# Mutations in a minibinder against head decoration protein

The target is head decoration protein.

Target sequence: MGMYGIETRTYEAKNFFAGDFQTLTETGTAGGELVEHTPVTENSEGKIVAVTAETVANVVGITAAAAAADEPVVYYMTGEFFQEALNMPDGVTAEDIKGPLRKMSIFLRTLN

Starting binder sequence: GPPLSRRERYVIFLRELARSMGVPVTDDMSLEEISDRLYKAHREYIEKNGRILMDVNGDRYQLLPGEERSKDMSNYIKVN

The predicted pose of the binder on its target:
């Protein structure tokens, strides 16, 4: 049974992790509704919110799961991810955020 | 004592990861410099040994150095 699975497997293009670089997670408090795989920053109240074009340089991680406002949110502070799997906020491109993320050991790779 | 802050946990994590990867770091290095050294070491590792990918079932595959990703996984070697 297990040996025959190898020939039928396909590698799905929507995989989030682009490798096995070790991850570190952190839990914060969501400052609004967040969807999974979103680049986030910490606002002046200490809550976790999606980055904007103006806060890209202050990115602190990428959400691991969705969270409602004022609920706990888990986010990655390190790791290796496909940029196509991220939910980029309006006005934020992978090109804009790749450098800031790399400086904290979050590495984006292209799926293609 | 008080619980570690997010930044303290991050610093400890990066320094321990650097040690496990054989990347020398000193106490006065900034987090950005540590991350830059980790990135370079990781890129060198991938260039020499290939990349480890995971599928949706958690099975691990290695893309050998210099190989291009194929959609049917024909150029990957399963590892565990």
């Amino acid at each position: 049974m297990g040996m025959y699975g190898i020939e039928t497997r396909t590698y799905e293009a929507k995989n989030f992790f682009a490798g096995d670089f070790q991850t570190l997670t952190e839990t914060g408090t969501a400052g609004g509704e967040l969807v999974e795989h979103t680049p986030v920053t910490e606002n002046s109240e200490g809550k976790i919110v999606a980055v904007t074009a103006e806060t890209v340089a202050n990115v602190v991680g990428i959400t691991a799961a969705a969270a409602a406002a004022d609920e706990p949110v888990v986010y990655y502070m390190t790791g290796e991810f496909f940029q196509e799997a991220l939910n980029m906020p309006d006005g934020v491109t992978a090109e804009d955020i790749k450098g800031p993320l790399r400086k904290m050991s979050i590495f984006l790779r292209t799926l293609n | 004592g008080p619980p570690l802050s997010r930044r303290e946990r991050y610093v400890i994590f990066l320094r321990e990861l650097a040690r496990s990867m054989g990347v020398p770091v000193t106490d006065d290095m900034s987090l950005e410099e540590i991350s830059d050294r980790l990135y370079k070491a990781h890129r060198e590792y991938i260039e020499k040994n290939g990349r480890i990918l995971m599928d949706v079932n958690g099975d691990r595959y290695q893309l050998l150095p210099g190989e291009e990703r194929s959609k049917d996984m024909s150029n990957y070697i399963k590892v565990n």

All structures and binding effects are predictions from scoring modelled interfaces, not measurements.

## 1. Asp59Glu

Asp59Glu, in the binder's second strand, is predicted to be neutral. Neither acidic side chain keeps a steady contact with the target. Binder Arg51 loses contact with target Glu80 and Arg109 at no apparent cost. The starting design remains the parent, the best design so far.

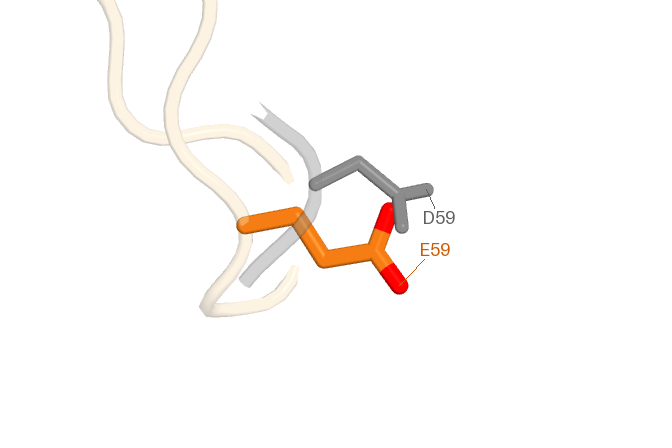
Asp59Glu, with the old side chain gray and the new one orange; target residues, blue in close-ups, are too distant to appear here. Here and below, any dashes link polar atoms that lie close in one sampled model; the discussion ignores those that don't recur across predictions.

## 2. Glu32Arg

Glu32Arg, in helix 2, is predicted to impair binding and is dropped. In the parent, Glu32 lies against target Lys103. Arginine would put a positive charge beside that lysine, so repulsion is plausible, although the mutant cannot be placed reliably enough to check.

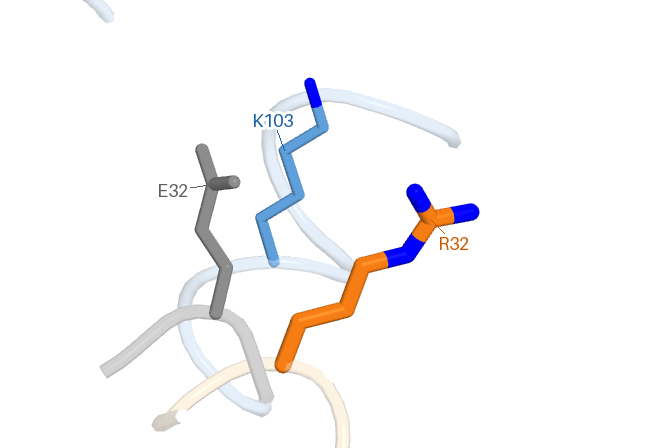
Glu32Arg beside target Lys103.

## 3. Lys78Leu

Lys78Leu, in strand 3, scores about level with the parent and is not kept. Leucine removes a close approach between positive charges at target Arg9 but makes no lasting contact of its own. Binder Leu53 gains packing on target Phe82 while binder Arg51 loses contacts, so small effects may cancel.

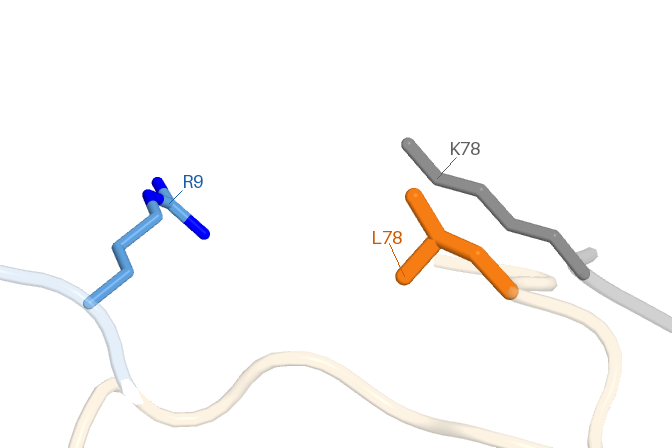
Lys78Leu with target Arg9.

## 4. Tyr39Phe

Tyr39Phe, in helix 2, is expected to leave binding much the same, and the parent stands. Both rings rest against target Arg102 and Phe107, which suggests that the tyrosine hydroxyl adds little here.

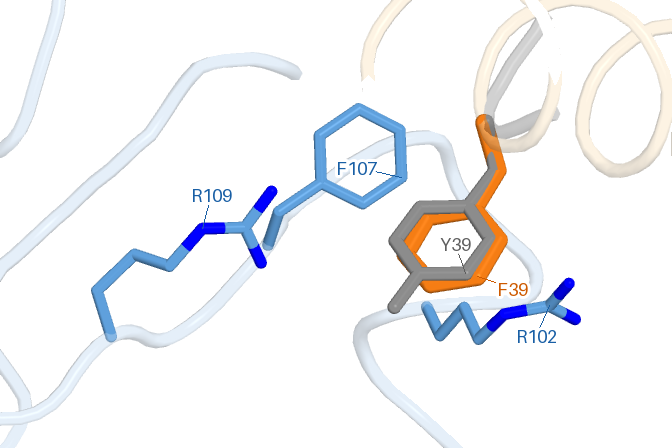
Tyr39Phe with target Arg102, Phe107 and Arg109.

## 5. Ile52Gln

Ile52Gln, in strand 1, is neutral by the score and is not adopted. Isoleucine packs against target Asp20, whereas glutamine only grazes target Arg109. The binder shifts, and its Arg51 and Arg60 lose salt bridges to target Glu80 and Asp20, respectively. These bridges appear dispensable.

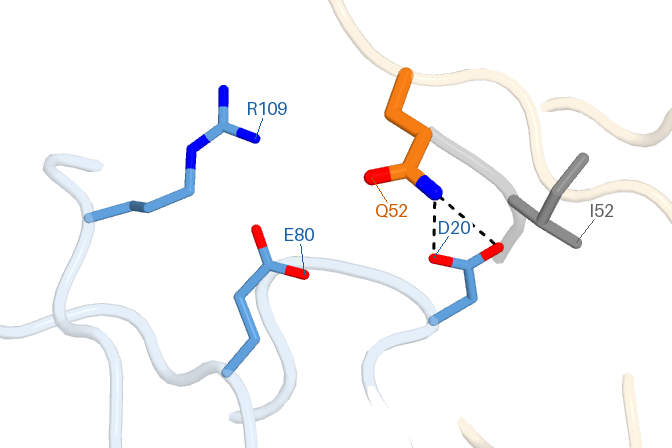
Ile52Gln with target Asp20, Glu80 and Arg109.

## 6. Phe13Met

Phe13Met, in helix 1, has little predicted effect, so the parent is retained. The phenylalanine ring covers target Gln22, Thr23, Leu24 and Thr78. Methionine is also hydrophobic and might serve similarly, but its placement is too uncertain to show this.

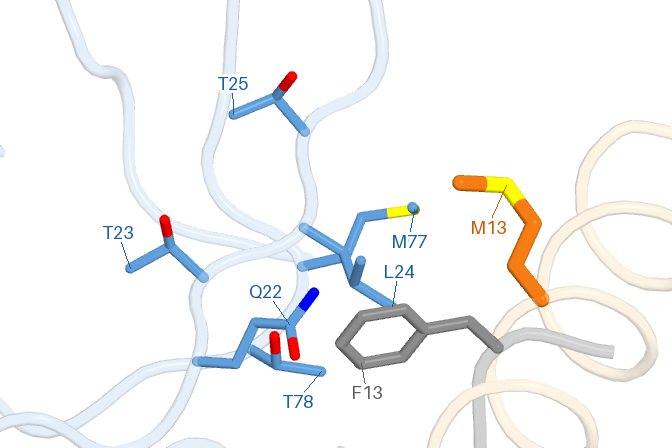
Phe13Met with target Gln22, Thr23, Leu24, Thr25, Met77 and Thr78.

## 7. Leu17Asn and Leu38Arg

Combining Leu17Asn in helix 1 with Leu38Arg in helix 2 is expected to give a weaker binder, and both are discarded. In the parent, Leu17 packs against target Phe21 and Gln22, while Leu38 just reaches target Ser105. Polar replacements may suit this partly hydrophobic surface poorly, but the mutant has no dependable pose and neither mutation is tested alone.

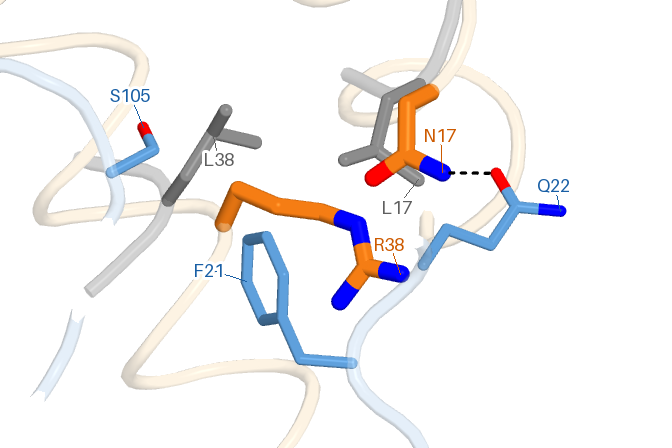
Leu17Asn and Leu38Arg with target Phe21, Gln22 and Ser105.

## 8. Arg69Pro

The loop mutation Arg69Pro is predicted to improve binding and is carried forward. Arginine leans on target Leu111; proline instead packs against target Phe82 and forms a backbone-to-backbone hydrogen bond with target Asn112. Binder Lys71 also bonds to that backbone, and binder Glu68 gains a salt bridge to target Arg109. Proline restricts the backbone and may, in this parent, favor a loop shape that fits the target's C-terminus.

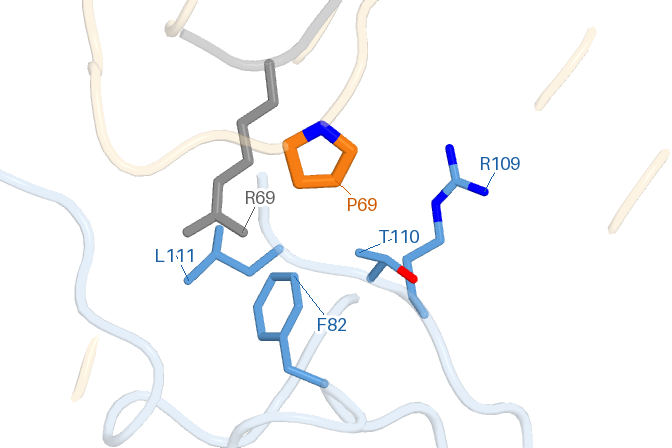
Arg69Pro with target Phe82, Arg109, Thr110 and Leu111.

## 9. Tyr10His

Tyr10His, in helix 1, is far superior by the score and joins Pro69 in the parent. Tyrosine contacts target Leu24, Met77, Thr78 and Met104 and hydrogen-bonds to the Met104 backbone. Histidine gives up Leu24 and Thr78 but packs against both methionines and bonds to the backbone of each.

The smaller ring probably fits more closely while satisfying backbone polar groups. Neighbors adjust too: binder Arg6 trades packing on target Glu26 for Glu42 and Val60, and binder Leu14 reaches target Ser105.

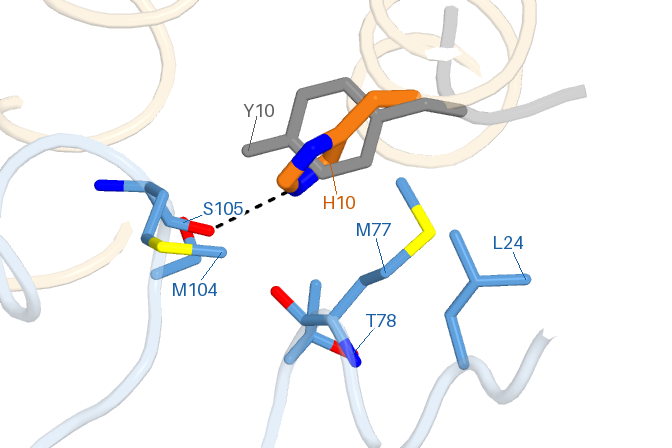
Tyr10His with target Leu24, Met77, Thr78, Met104 and Ser105.

## 10. Phe13Tyr and Leu14Gln

The helix 1 pair Phe13Tyr and Leu14Gln is predicted to be deleterious and is not kept. Binder residue 13 leaves target Gln22, Leu24 and Thr78 for Met77. Binder Gln14 exchanges leucine's packing on target Ser105 for Thr78 and hydrogen-bonds to Ser105 and the Met104 backbone. The new bonds may not repay the altered packing and the cost of burying polar groups, though the mutations' effects cannot be separated.

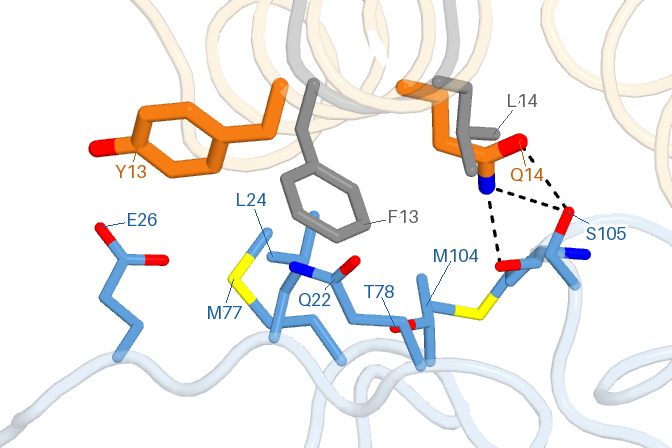
Phe13Tyr and Leu14Gln with target Gln22, Leu24, Met77, Thr78, Met104 and Ser105.

## 11. Arg6His and Asp55Tyr

With Arg6His in helix 1 and Asp55Tyr in strand 1, the design is expected to be a much weaker binder. Histidine touches target Val60 and Tyr75 but lacks arginine's salt bridge to Glu42 and hydrogen bond to Tyr75. Binder residue 55 loses target Phe16, the pose shifts, and binder Phe13 leaves its patch. Losing arginine's reach and charge may contribute, but this round does not isolate it. The parent stands.

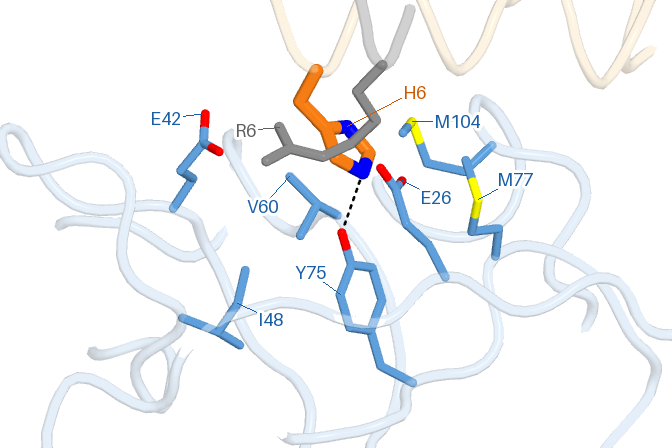
Arg6His with target Glu26, Glu42, Val60, Tyr75 and Met77.

## 12. Arg6Met and Tyr76Lys

Arg6Met, together with Tyr76Lys in strand 3, is inferior by the score, and neither is retained. Methionine packs against target Glu26, Val60, Tyr75 and Met77 but cannot replace arginine's polar bonds. Lysine loses tyrosine's contact with target Tyr11. As in round 11, the result is consistent with a preference for arginine at position 6, although the second mutation may share responsibility.

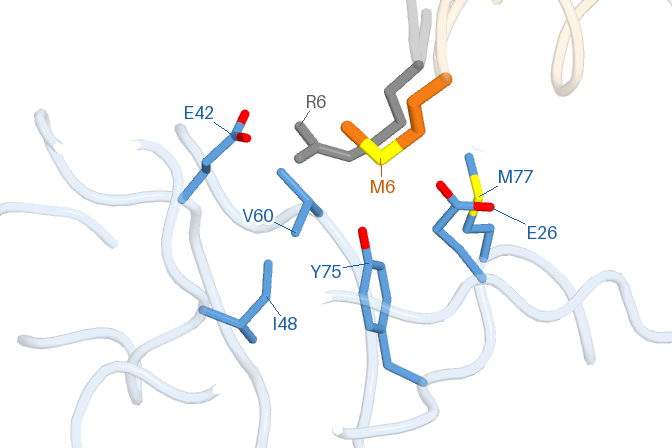
Arg6Met with target Glu26, Glu42, Ile48, Val60, Tyr75 and Met77.

## 13. Leu14His

Leu14His, in helix 1, is predicted to be neutral, leaving the parent unchanged. In place of leucine's contact with target Ser105, histidine packs against target Thr78 and bonds to the Met104 backbone. Binder His10 meanwhile loses its hydrogen bonds to target Met77 and Met104, so the histidines may compete for the same site.

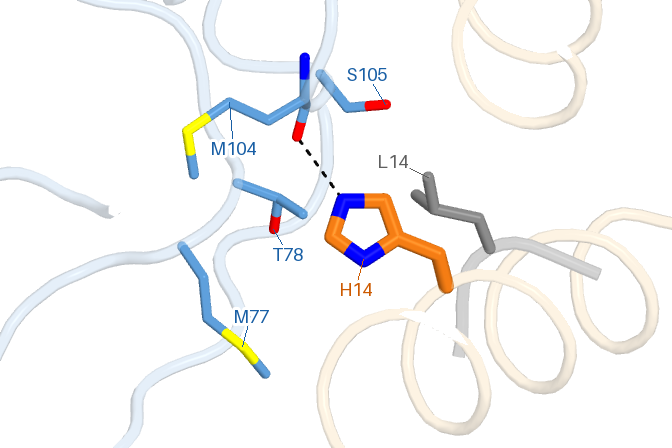
Leu14His with target Met77, Thr78, Met104 and Ser105.

## 14. Asp55His

Asp55His, in strand 1, makes no clear difference to the score and is set aside. Aspartate touches target Phe16, while histidine finds no consistent partner. Binder contacts with target Asn15 and Arg9 also lapse, suggesting that these interactions contribute little in this parent.

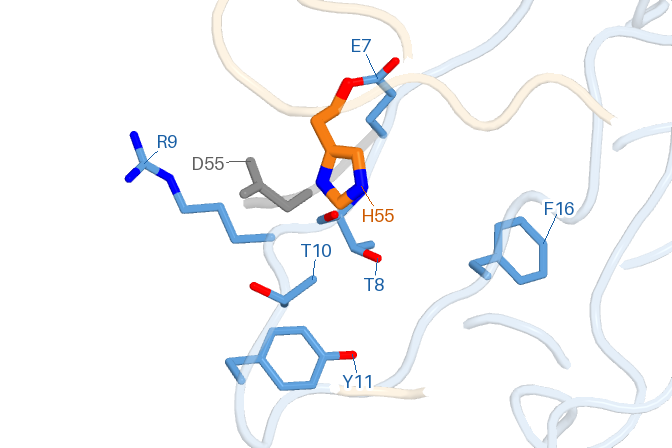
Asp55His with target Glu7, Thr8, Arg9, Thr10, Tyr11 and Phe16.

## 15. Pro69Arg

Pro69Arg restores the starting loop residue and is expected to bind about as well as the parent, which keeps proline. Arginine hydrogen-bonds to the backbone of target Leu111, replacing proline's contacts with Phe82 and Asn112. Binder Arg60 regains its salt bridge to target Asp20, which may compensate. Proline's advantage in round 8 thus seems to depend on context, and the contacts do not fully explain why.

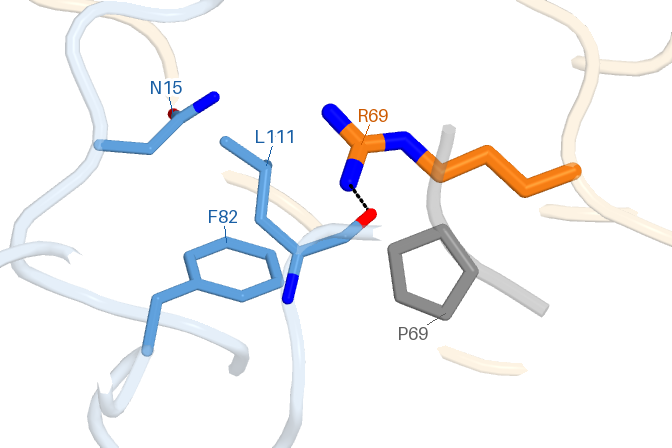
Pro69Arg with target Asn15, Phe82 and Leu111.

## 16. Arg43Glu and Val56Lys

Arg43Glu in helix 2 and Val56Lys in a loop are together predicted to be beneficial, and both enter the parent. Glutamate turns a like-charge pairing with target Arg109 into a salt bridge. Where valine only packs against target Asn15, lysine also reaches target Phe17, forms a salt bridge with Glu36, and hydrogen-bonds to His37 and the backbones of Lys14 and Asn15.

Nearby, binder Met54 pairs with the backbone of target Phe17, and binder Tyr45 bonds to target Asp20. Better charge matching is a likely explanation, but neither mutation can be credited alone.

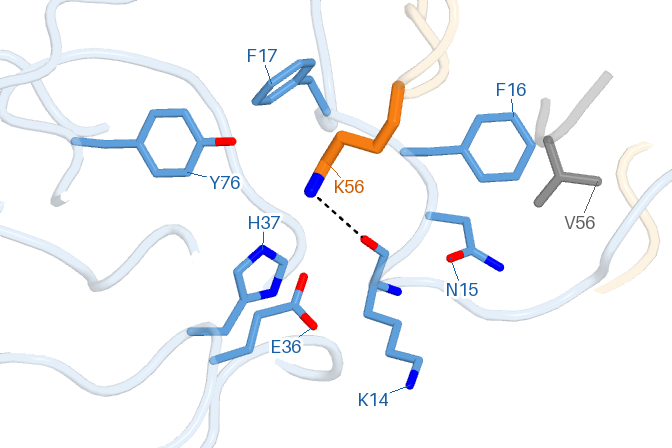
Val56Lys with target Lys14, Asn15, Phe17, Glu36 and His37.

## 17. Lys40Leu

Predicted binding is essentially unchanged by Lys40Leu in helix 2, and the parent stays. Either side chain only brushes target Arg102, so the position appears peripheral. A new salt bridge from binder Asp36 to target Lys103 brings no evident gain.

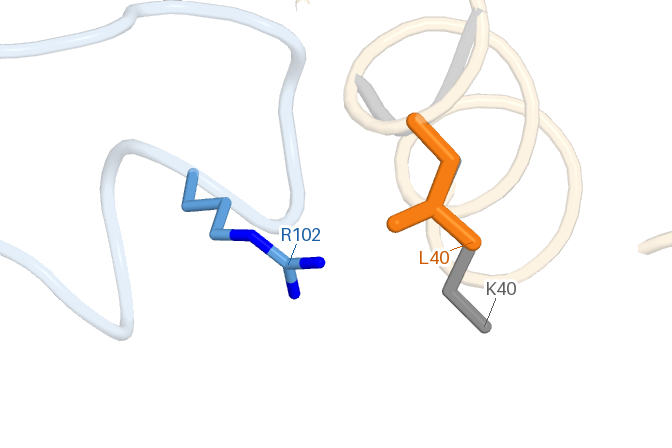
Lys40Leu with target Arg102.

## 18. His10Arg and Arg51Phe

His10Arg in helix 1, combined with the loop mutation Arg51Phe, is predicted to impair binding severely, and both are rejected. Arginine still packs against target Met77 and Met104 but bonds to the Val60 backbone instead of theirs, and binder Phe13 loses target Gln22 and Leu24. Binder Phe51 removes a like-charge pairing and rests on target Ala18, Gly19 and Arg109, which looks harmless. Disruption around position 10 is therefore the likelier cause, though it is not isolated.

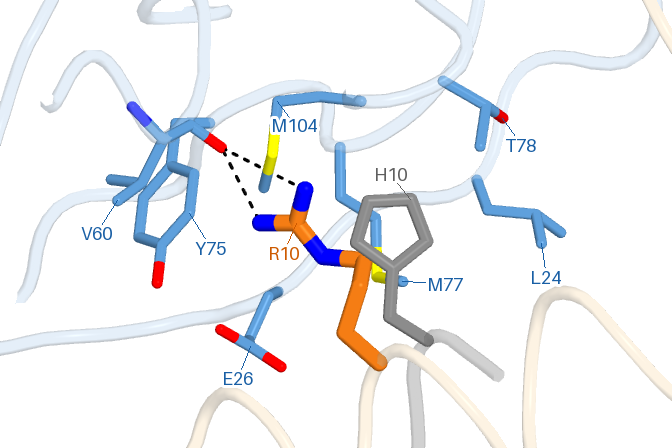
His10Arg with target Leu24, Val60, Tyr75, Met77, Thr78 and Met104.

## Final design and target preferences

The best design comes from round 16 and carries Tyr10His, Arg43Glu, Val56Lys and Arg69Pro. It is expected to be a much stronger binder than the start, and its interface is modelled with confidence.

Final binder sequence: GPPLSRRERHVIFLRELARSMGVPVTDDMSLEEISDRLYKAHEEYIEKNGRILMDKNGDRYQLLPGEEPSKDMSNYIKVN

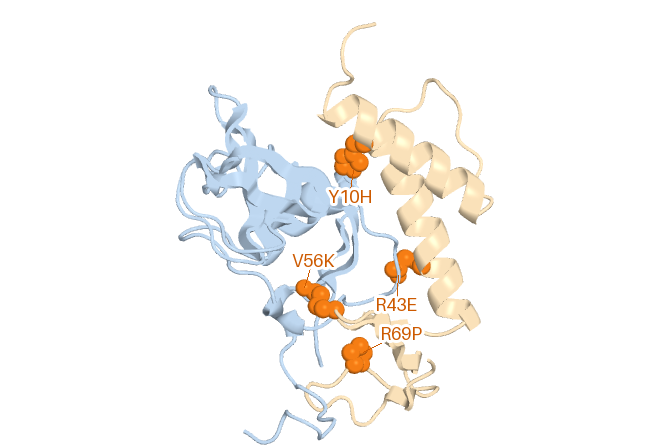
The final complex, with the target pale blue, the binder pale orange and side chains that differ from the start as orange spheres.

On binder helix 1, the predictions most clearly favor a compact, hydrogen-bonding histidine at position 10, against target Met77 and Met104. They also support a long, positive Arg6 reaching target Glu42 and Tyr75, and hydrophobic residues at 13 and 17 over target Phe21, Gln22 and Leu24, although that evidence comes mostly from paired mutations.

Along helix 2, they favor acidic residues at 32, 36 and 43, facing target Lys103, Arg102 and Arg109, respectively. Either tyrosine or phenylalanine serves at 39. Binder strand 1 pairs with the target backbone at Phe17 and Asp20, and a lysine at 56 complements target Glu36. Proline at 69 fits against target Phe82 but appears replaceable.

The predictions argue against a positive charge at 32, against giving up Arg6 or His10, and against polar substitutions in the hydrophobic core of the interface. The single mutations tried at 40, 52, 55, 59 and 78 offer no predicted gain, nor does a new hydrogen bond at 14 that displaces existing ones.